Client: A tryptophan near the target's C-terminus lies against both helices of my minibinder. The target is a DUF1508 domain-containing protein from Micromonosporaceae.

Target: MIVWRLVASNNRVLGVSATGFPAVQDAITAIRTVRDGTSTASIEVLHVPDRDWTWRMHGGEGTVIAVSYRSYKRRIDCRRATERFAAAAPYAEVDPAVGRRGRFWSADQGVD

Starting binder: SEEEEEEEEGPVMKLEFEKNEEGEEANREFEEAMEEFQRRNAERLRRLQEEARGMSPRERNRLRYRYAQEFLRFYEERMRQ

Co-folded model of the target and the binder:
């Protein structure tokens, strides 16, 4: 299975796919849905009885398409996390993996 | 390793493959497609990288994004076959 993670420039994970995907193409399609739909999506903050707070993002049909990476002690921290996710997601580029054999693109040349 | 400061201008969507046989196979397939794309575009990639050295970090990131989109389109076509 494959998942996507939205990662900020400081390597902080802002959110993750709600499900795993059997193929990379499915994951790419899901990423596009999140990128294009963030401004119109509903993001729900939930209190989990044995957990603190989490969030989930619903797609156009109500399907959960993204979720919080972690739980939060306070509701306001969770709400702020949804705001950071929503602000970043529309501008996030898909960054293809750069493995030891695949140097897709590197401006810093010396560290591959 | 990578220069984190050069990437602070934008968030990214990263793919993550499960640490099992299924995930490793999918990752391998993705990397093989990337290597093939790079082979087919080797001269163009060299020119882009040379051109990018004179660009600002924002401009380099935009160029990287455009090239990545071309690869993803190539990958999608490959997987359809």
């Amino acid at each position: 299975m494959i998942v996507w993670r939205l990662v900020a420039s400081n390597n902080r994970v802002l959110g993750v796919s709600a499900t795993g995907f059997p193929a990379v193409q499915d994951a790419i399609t899901a990423i596009r849905t999140v990128r294009d739909g963030t401004s119109t999506a509903s993001i729900e903050v939930l209190h989990v009885p044995d957990r603190d707070w989490t969030w989930r993002m619903h797609g156009g049909e109500g399907t959960v398409i993204a979720v919080s990476y972690r739980s939060y002690k306070r509701r306001i921290d969770c709400r702020r996390a949804t705001e950071r996710f929503a602000a970043a997601a529309p501008y996030a580029e898909v960054d293809p993996a750069v493995g030891r054999r695949g140097r897709f693109w590197s401006a810093d040349q010396g560290v591959d | 390793s990578e220069e984190e400061e050069e990437e602070e201008e934008g968030p990214v969507m990263k793919l993550e493959f499960e640490k099992n046989e299924e995930g490793e196979e999918a990752n391998r397939e993705f990397e093989e497609a990337m290597e093939e794309f790079q082979r087919r575009n080797a001269e163009r990639l060299r020119r882009l990288q040379e051109e990018a050295r004179g660009m600002s970090p924002r401009e380099r990131n935009r160029l990287r994004y455009r090239y990545a989109q071309e690869f993803l389109r190539f990958y999608e076509e490959r997987m359809r076959q």

Consultant: That is target Trp105. The binder also pairs a strand with target residues 3 to 7. All structures and outcomes here are computed, not measured.

Client: What about the binder mutations Phe30His + Glu35Val + Arg60Tyr? Phe30 touches target Val24 and Pro96, Arg60 grazes Trp105, and Glu35 has no steady partner.

Consultant: The predicted effect is negative, and the mutant cannot be placed reliably, so contacts offer no explanation.

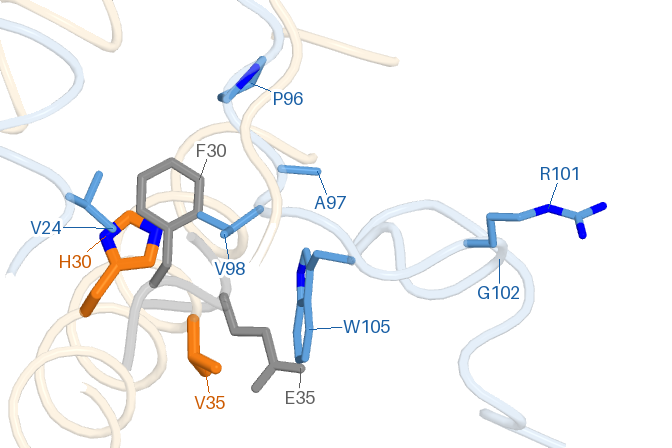
Phe30His + Glu35Val near target Val24 and Pro96, with old side chains gray, new ones orange and target residues blue. In every panel, a dashed line is a polar contact in that particular model; some don't hold up in repeat predictions, and the text doesn't count them.

Client: And Val12Ser + Tyr65Phe? Val12 pairs with target Val7 and touches Asp95, while Tyr65 hydrogen-bonds to Arg35.

Consultant: The predicted effect is positive, making this the running best. Ser12 keeps the backbone pairing, and Phe65 lies against target Glu93 and Asp95. Losing the hydroxyl may let the ring resettle, though neither mutation is isolated.

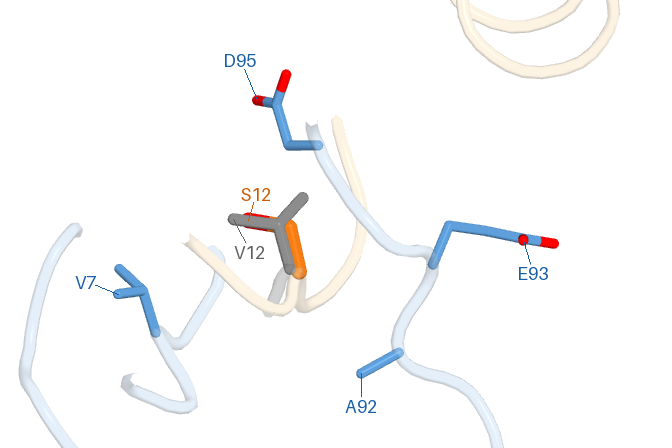
Val12Ser beside target Val7 and Asp95.

Client: Lys14Phe + Ala68Leu + Glu76Asn? Lys14 touches target Val7, Ala68 touches Pro96, and Glu76 forms a salt bridge with Arg32.

Consultant: The prediction is about neutral, so the running best stays. The pose shifts: Phe14 adds target Asp95, Leu68 reaches a hydrophobic patch including Ile28, and Asn76 loses contact. Gains and losses may cancel.

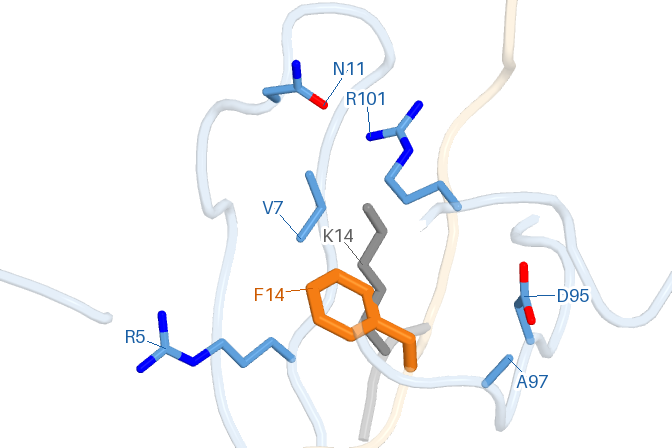
Lys14Phe near target Val7 and Asp95.

Client: Glu16Asp? Glu16 pairs with target Val3 and rests against Arg5.

Consultant: Essentially no change is predicted, and it is not kept. Asp16 gains a salt bridge to target Arg5, perhaps too exposed to matter much.

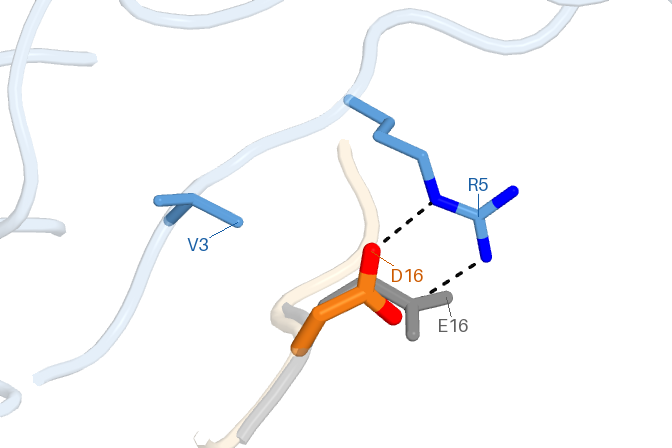
Glu16Asp beside target Val3 and Arg5.

Client: Met13Phe + Glu16Asp + Gln49Leu + Ala52Thr? Met13 sits among target Trp4, Leu6 and Ile31. Glu16 meets Arg5, Gln49 touches Trp105, and Ala52 brushes it.

Consultant: This mutant has a positive predicted effect and is carried forward. Phe13 additionally reaches target Val34 and Ala89, plausibly filling the hydrophobic pocket better. Asp16 bridges to Arg5, Leu49 keeps Trp105 and Thr52 sits free. The credit belongs to the set.

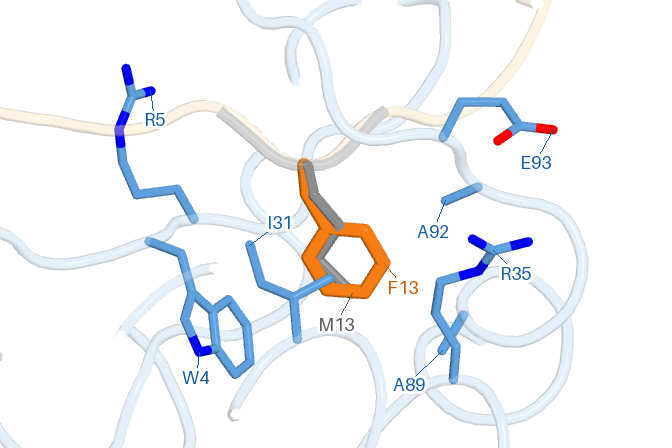
Met13Phe among target Trp4, Ile31 and Ala89.

Client: Glu3Ala? Glu3 is in a binder loop, with no lasting target contact.

Consultant: The predicted effect is negative. Ala3 has no partner either. Contacts with target Ile2 and Arg100 disappear elsewhere, but nothing local explains the result.

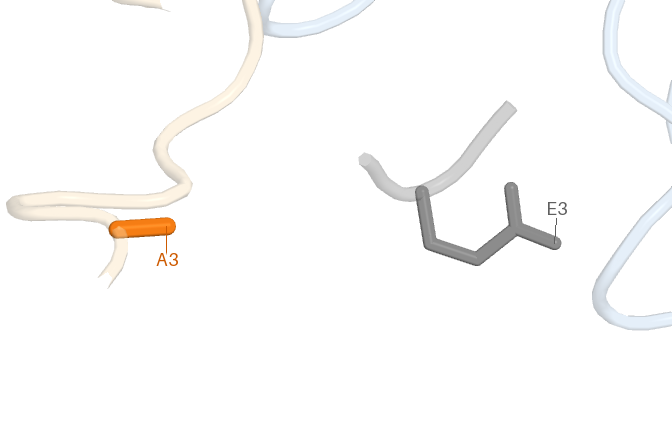
Glu3Ala, with the old binder laid onto the new pose and no target residue close enough to draw.

Client: Glu22Asp + Phe30Leu + Leu45Ile? Glu22 grazes target Met1, Phe30 touches Val24, Pro96 and Arg100, and Leu45 touches Trp105 and Ala107.

Consultant: Here the predicted effect is strongly negative. Leu30 loses target Arg100, while Asp22 and Ile45 hold no steady contact. The binder's first helix probably grips the target's tail less well.

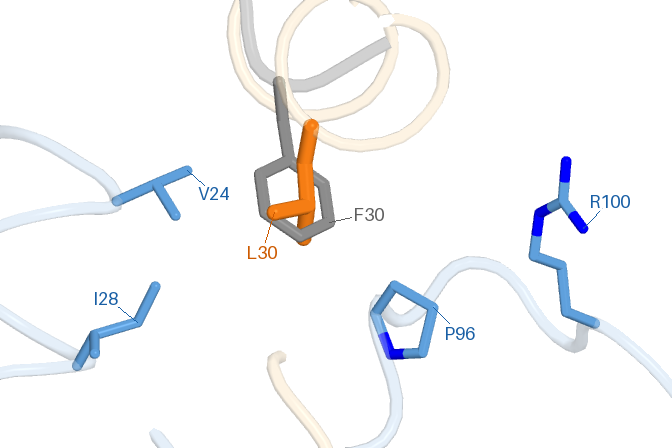
Phe30Leu near target Val24, Pro96 and Arg100.

Client: Phe13Leu + Asp16Glu + Phe65Tyr? Phe13 fills the pocket, Asp16 bridges to target Arg5, and Phe65 touches Glu93.

Consultant: The prediction comes out negative. Glu16 and Tyr65 keep those partners, but Leu13 loses target Val34, Ala89 and Val94, suggesting an underfilled pocket.

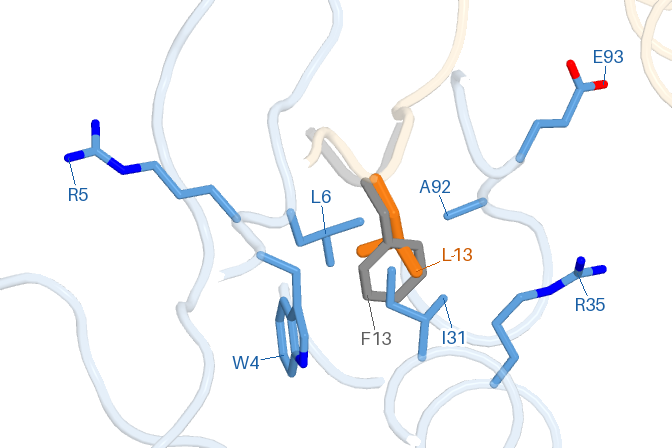
Phe13Leu among target Trp4, Leu6 and Ile31.

Client: Lys14Phe + Asn27Gln + Arg64Lys? Lys14 touches target Val7 and Val98, Asn27 hydrogen-bonds to Arg100, and Arg64 lies against Trp105.

Consultant: A positive predicted effect makes this the running best. Phe14 covers target Val7 and Asp95, Gln27 meets Val98, and Lys64 keeps Trp105. Aromatic residues suit strands, but Phe14 also appeared in a neutral mutant, so its companions may matter.

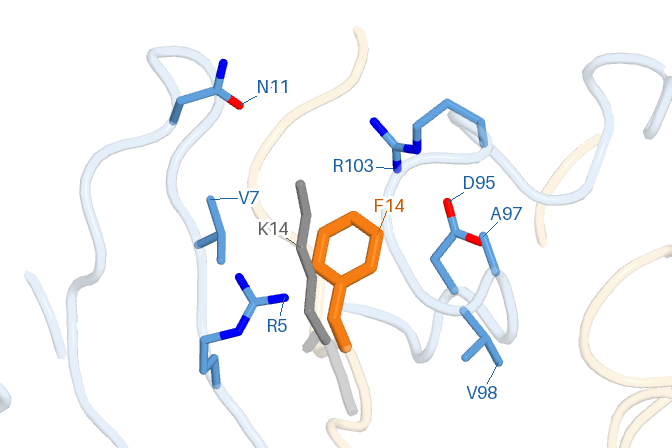
Lys14Phe near target Val7, Asp95 and Val98.

Client: Asp16Asn + Leu45Ile + Phe65Leu? Asp16 bridges to target Arg5, Leu45 touches Trp105, and Phe65 touches Glu93, Asp95 and Trp105.

Consultant: Their predicted effect is negative. Asn16 trades the salt bridge for a hydrogen bond, and both Ile45 and Leu65 lose target Trp105. Either kind of loss could contribute.

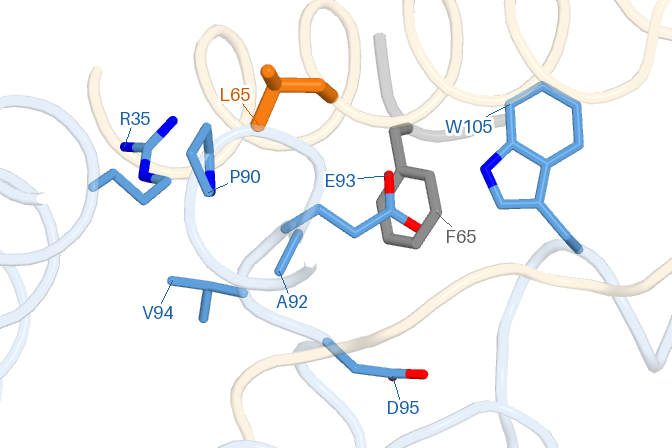
Phe65Leu near target Glu93, Asp95 and Trp105.

Client: What of Phe13His, in the pocket lined by target Trp4, Leu6 and Ile31?

Consultant: A large negative effect is predicted. His13 keeps the backbone hydrogen bonds but loses target Val34, Ala89 and Ala92. Burying a smaller, polar ring among hydrophobic side chains is probably costly.

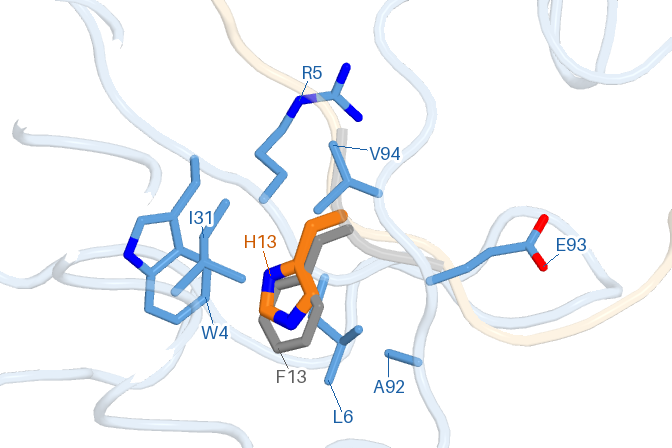
Phe13His among target Trp4, Leu6 and Ile31.

Client: Met34Ser? Binder Met34 rests on target Pro96 and Phe104.

Consultant: The predicted effect is positive, and the mutation joins the running best. Ser34 still touches target Pro96 and hydrogen-bonds to its backbone, which may pin that loop. Binder Asn61 also gains a hydrogen bond.

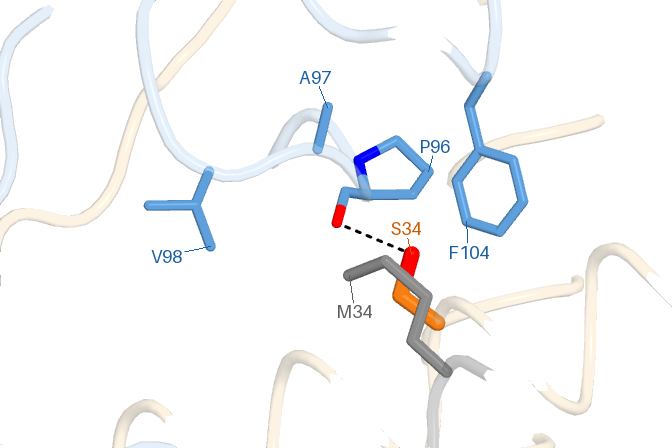
Met34Ser beside target Pro96 and Phe104.

Client: Asn61Ala? That Asn61 bond goes to the backbone of target Tyr91.

Consultant: The effect is predicted to be negative. Ala61 makes no steady contact, which suggests the bond was useful.

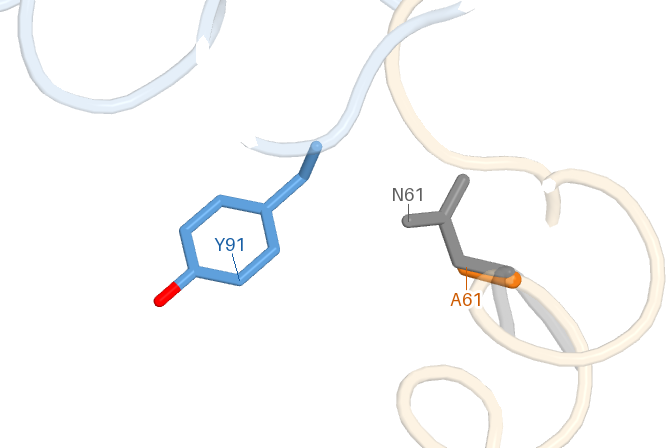
Asn61Ala beside target Tyr91.

Client: Glu3Ala + Pro57Leu + Ala68Leu? Only Ala68 has a steady partner, target Glu93.

Consultant: This mutant's predicted effect is negative. Ala3 and Leu57 stay free, while Leu68 reaches target Ile28, Val94 and Trp105, among others. As before with Leu68, the pose shifts, so its bulk may displace the binder. However, Glu3Ala was unfavorable alone.

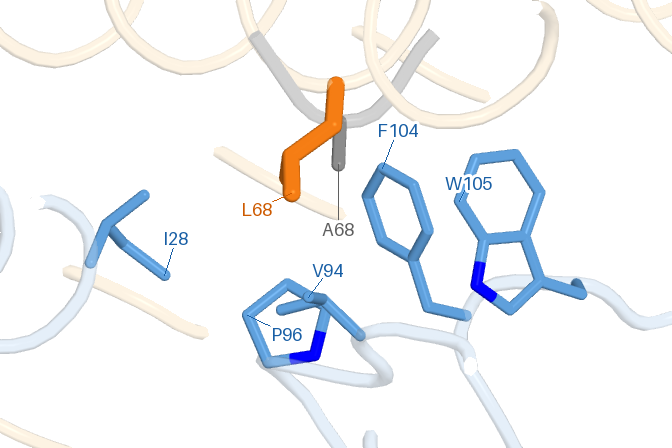
Ala68Leu near target Ile28, Val94 and Trp105, with the old binder laid onto the new pose.

Client: Glu9Asp + Phe14Leu + Leu45Phe + Tyr75Arg? Glu9 skims target Ser9, Phe14 covers Val7 and Asp95, Leu45 touches Phe104 and Trp105, and Tyr75 touches Val24 and Ile28.

Consultant: The prediction is strongly negative. Asp9 and Leu14 change little in contacts, but Phe45 loses target Trp105 and Arg75 loses Ile28. A charge beside that hydrophobic patch may add to the cost.

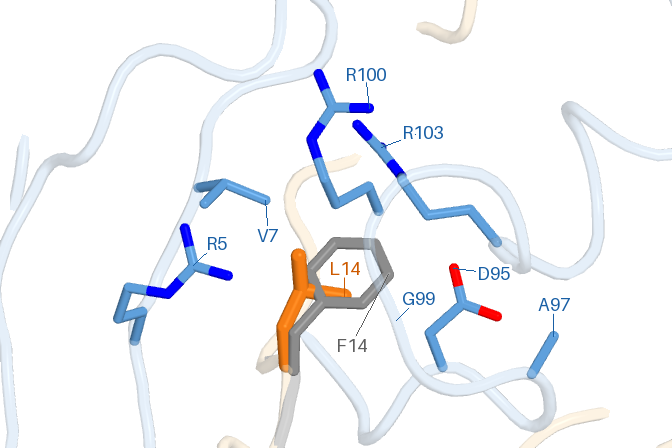
Phe14Leu near target Val7 and Asp95.

Client: Gln69Leu? Gln69 lies against target Glu93.

Consultant: The predicted effect is negative. Leu69 touches the same residue, so contacts do not explain it, although an amide may suit an acidic neighbor better.

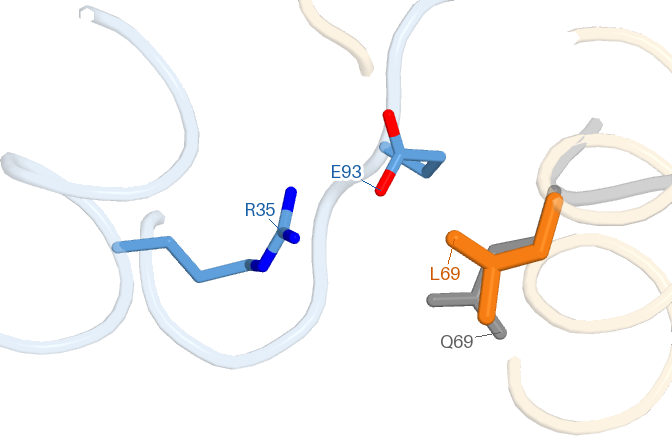
Gln69Leu near target Arg35 and Glu93.

Client: Which design is best overall?

Consultant: The one completed by Met34Ser. It is predicted to be far better than the start, with a confidently modelled interface. It carries Val12Ser + Met13Phe + Lys14Phe + Glu16Asp + Asn27Gln + Met34Ser + Gln49Leu + Ala52Thr + Arg64Lys + Tyr65Phe.

Final binder: SEEEEEEEEGPSFFLDFEKNEEGEEAQREFEEASEEFQRRNAERLRRLLEETRGMSPRERNRLKFRYAQEFLRFYEERMRQ

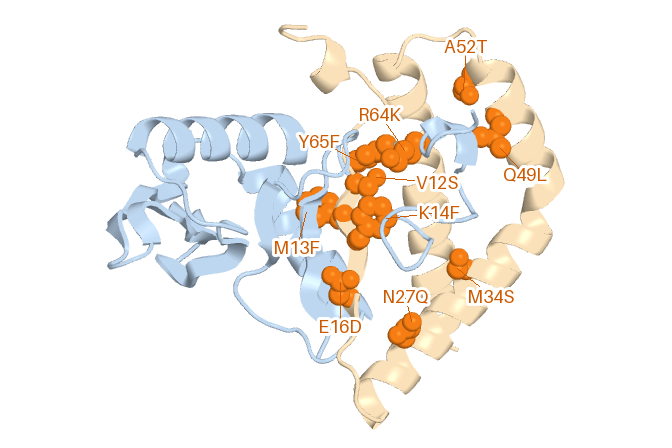
The final complex, with the target pale blue, the binder pale orange and side chains that differ from the start as orange spheres.

Client: So what does this target want from a binder?

Consultant: The predictions favor a strand paired with the target's N-terminal strand, with phenylalanine at binder position 13 filling the pocket of target Trp4, Leu6 and Ile31. They also favor small polar side chains, binder Ser34 and Asn61, bonding to the target backbone at Pro96 and Tyr91.

Evidence from combined mutations is less certain. It supports binder Leu45 against target Trp105, Phe30 and Tyr75 around target Val24, and phenylalanine at binder positions 14 and 65.

In the binder, the predictions argue against histidine at 13, leucine at 69 and alanine at 3 or 61, and more tentatively against isoleucine at 45, bulk at 68 and arginine at 75.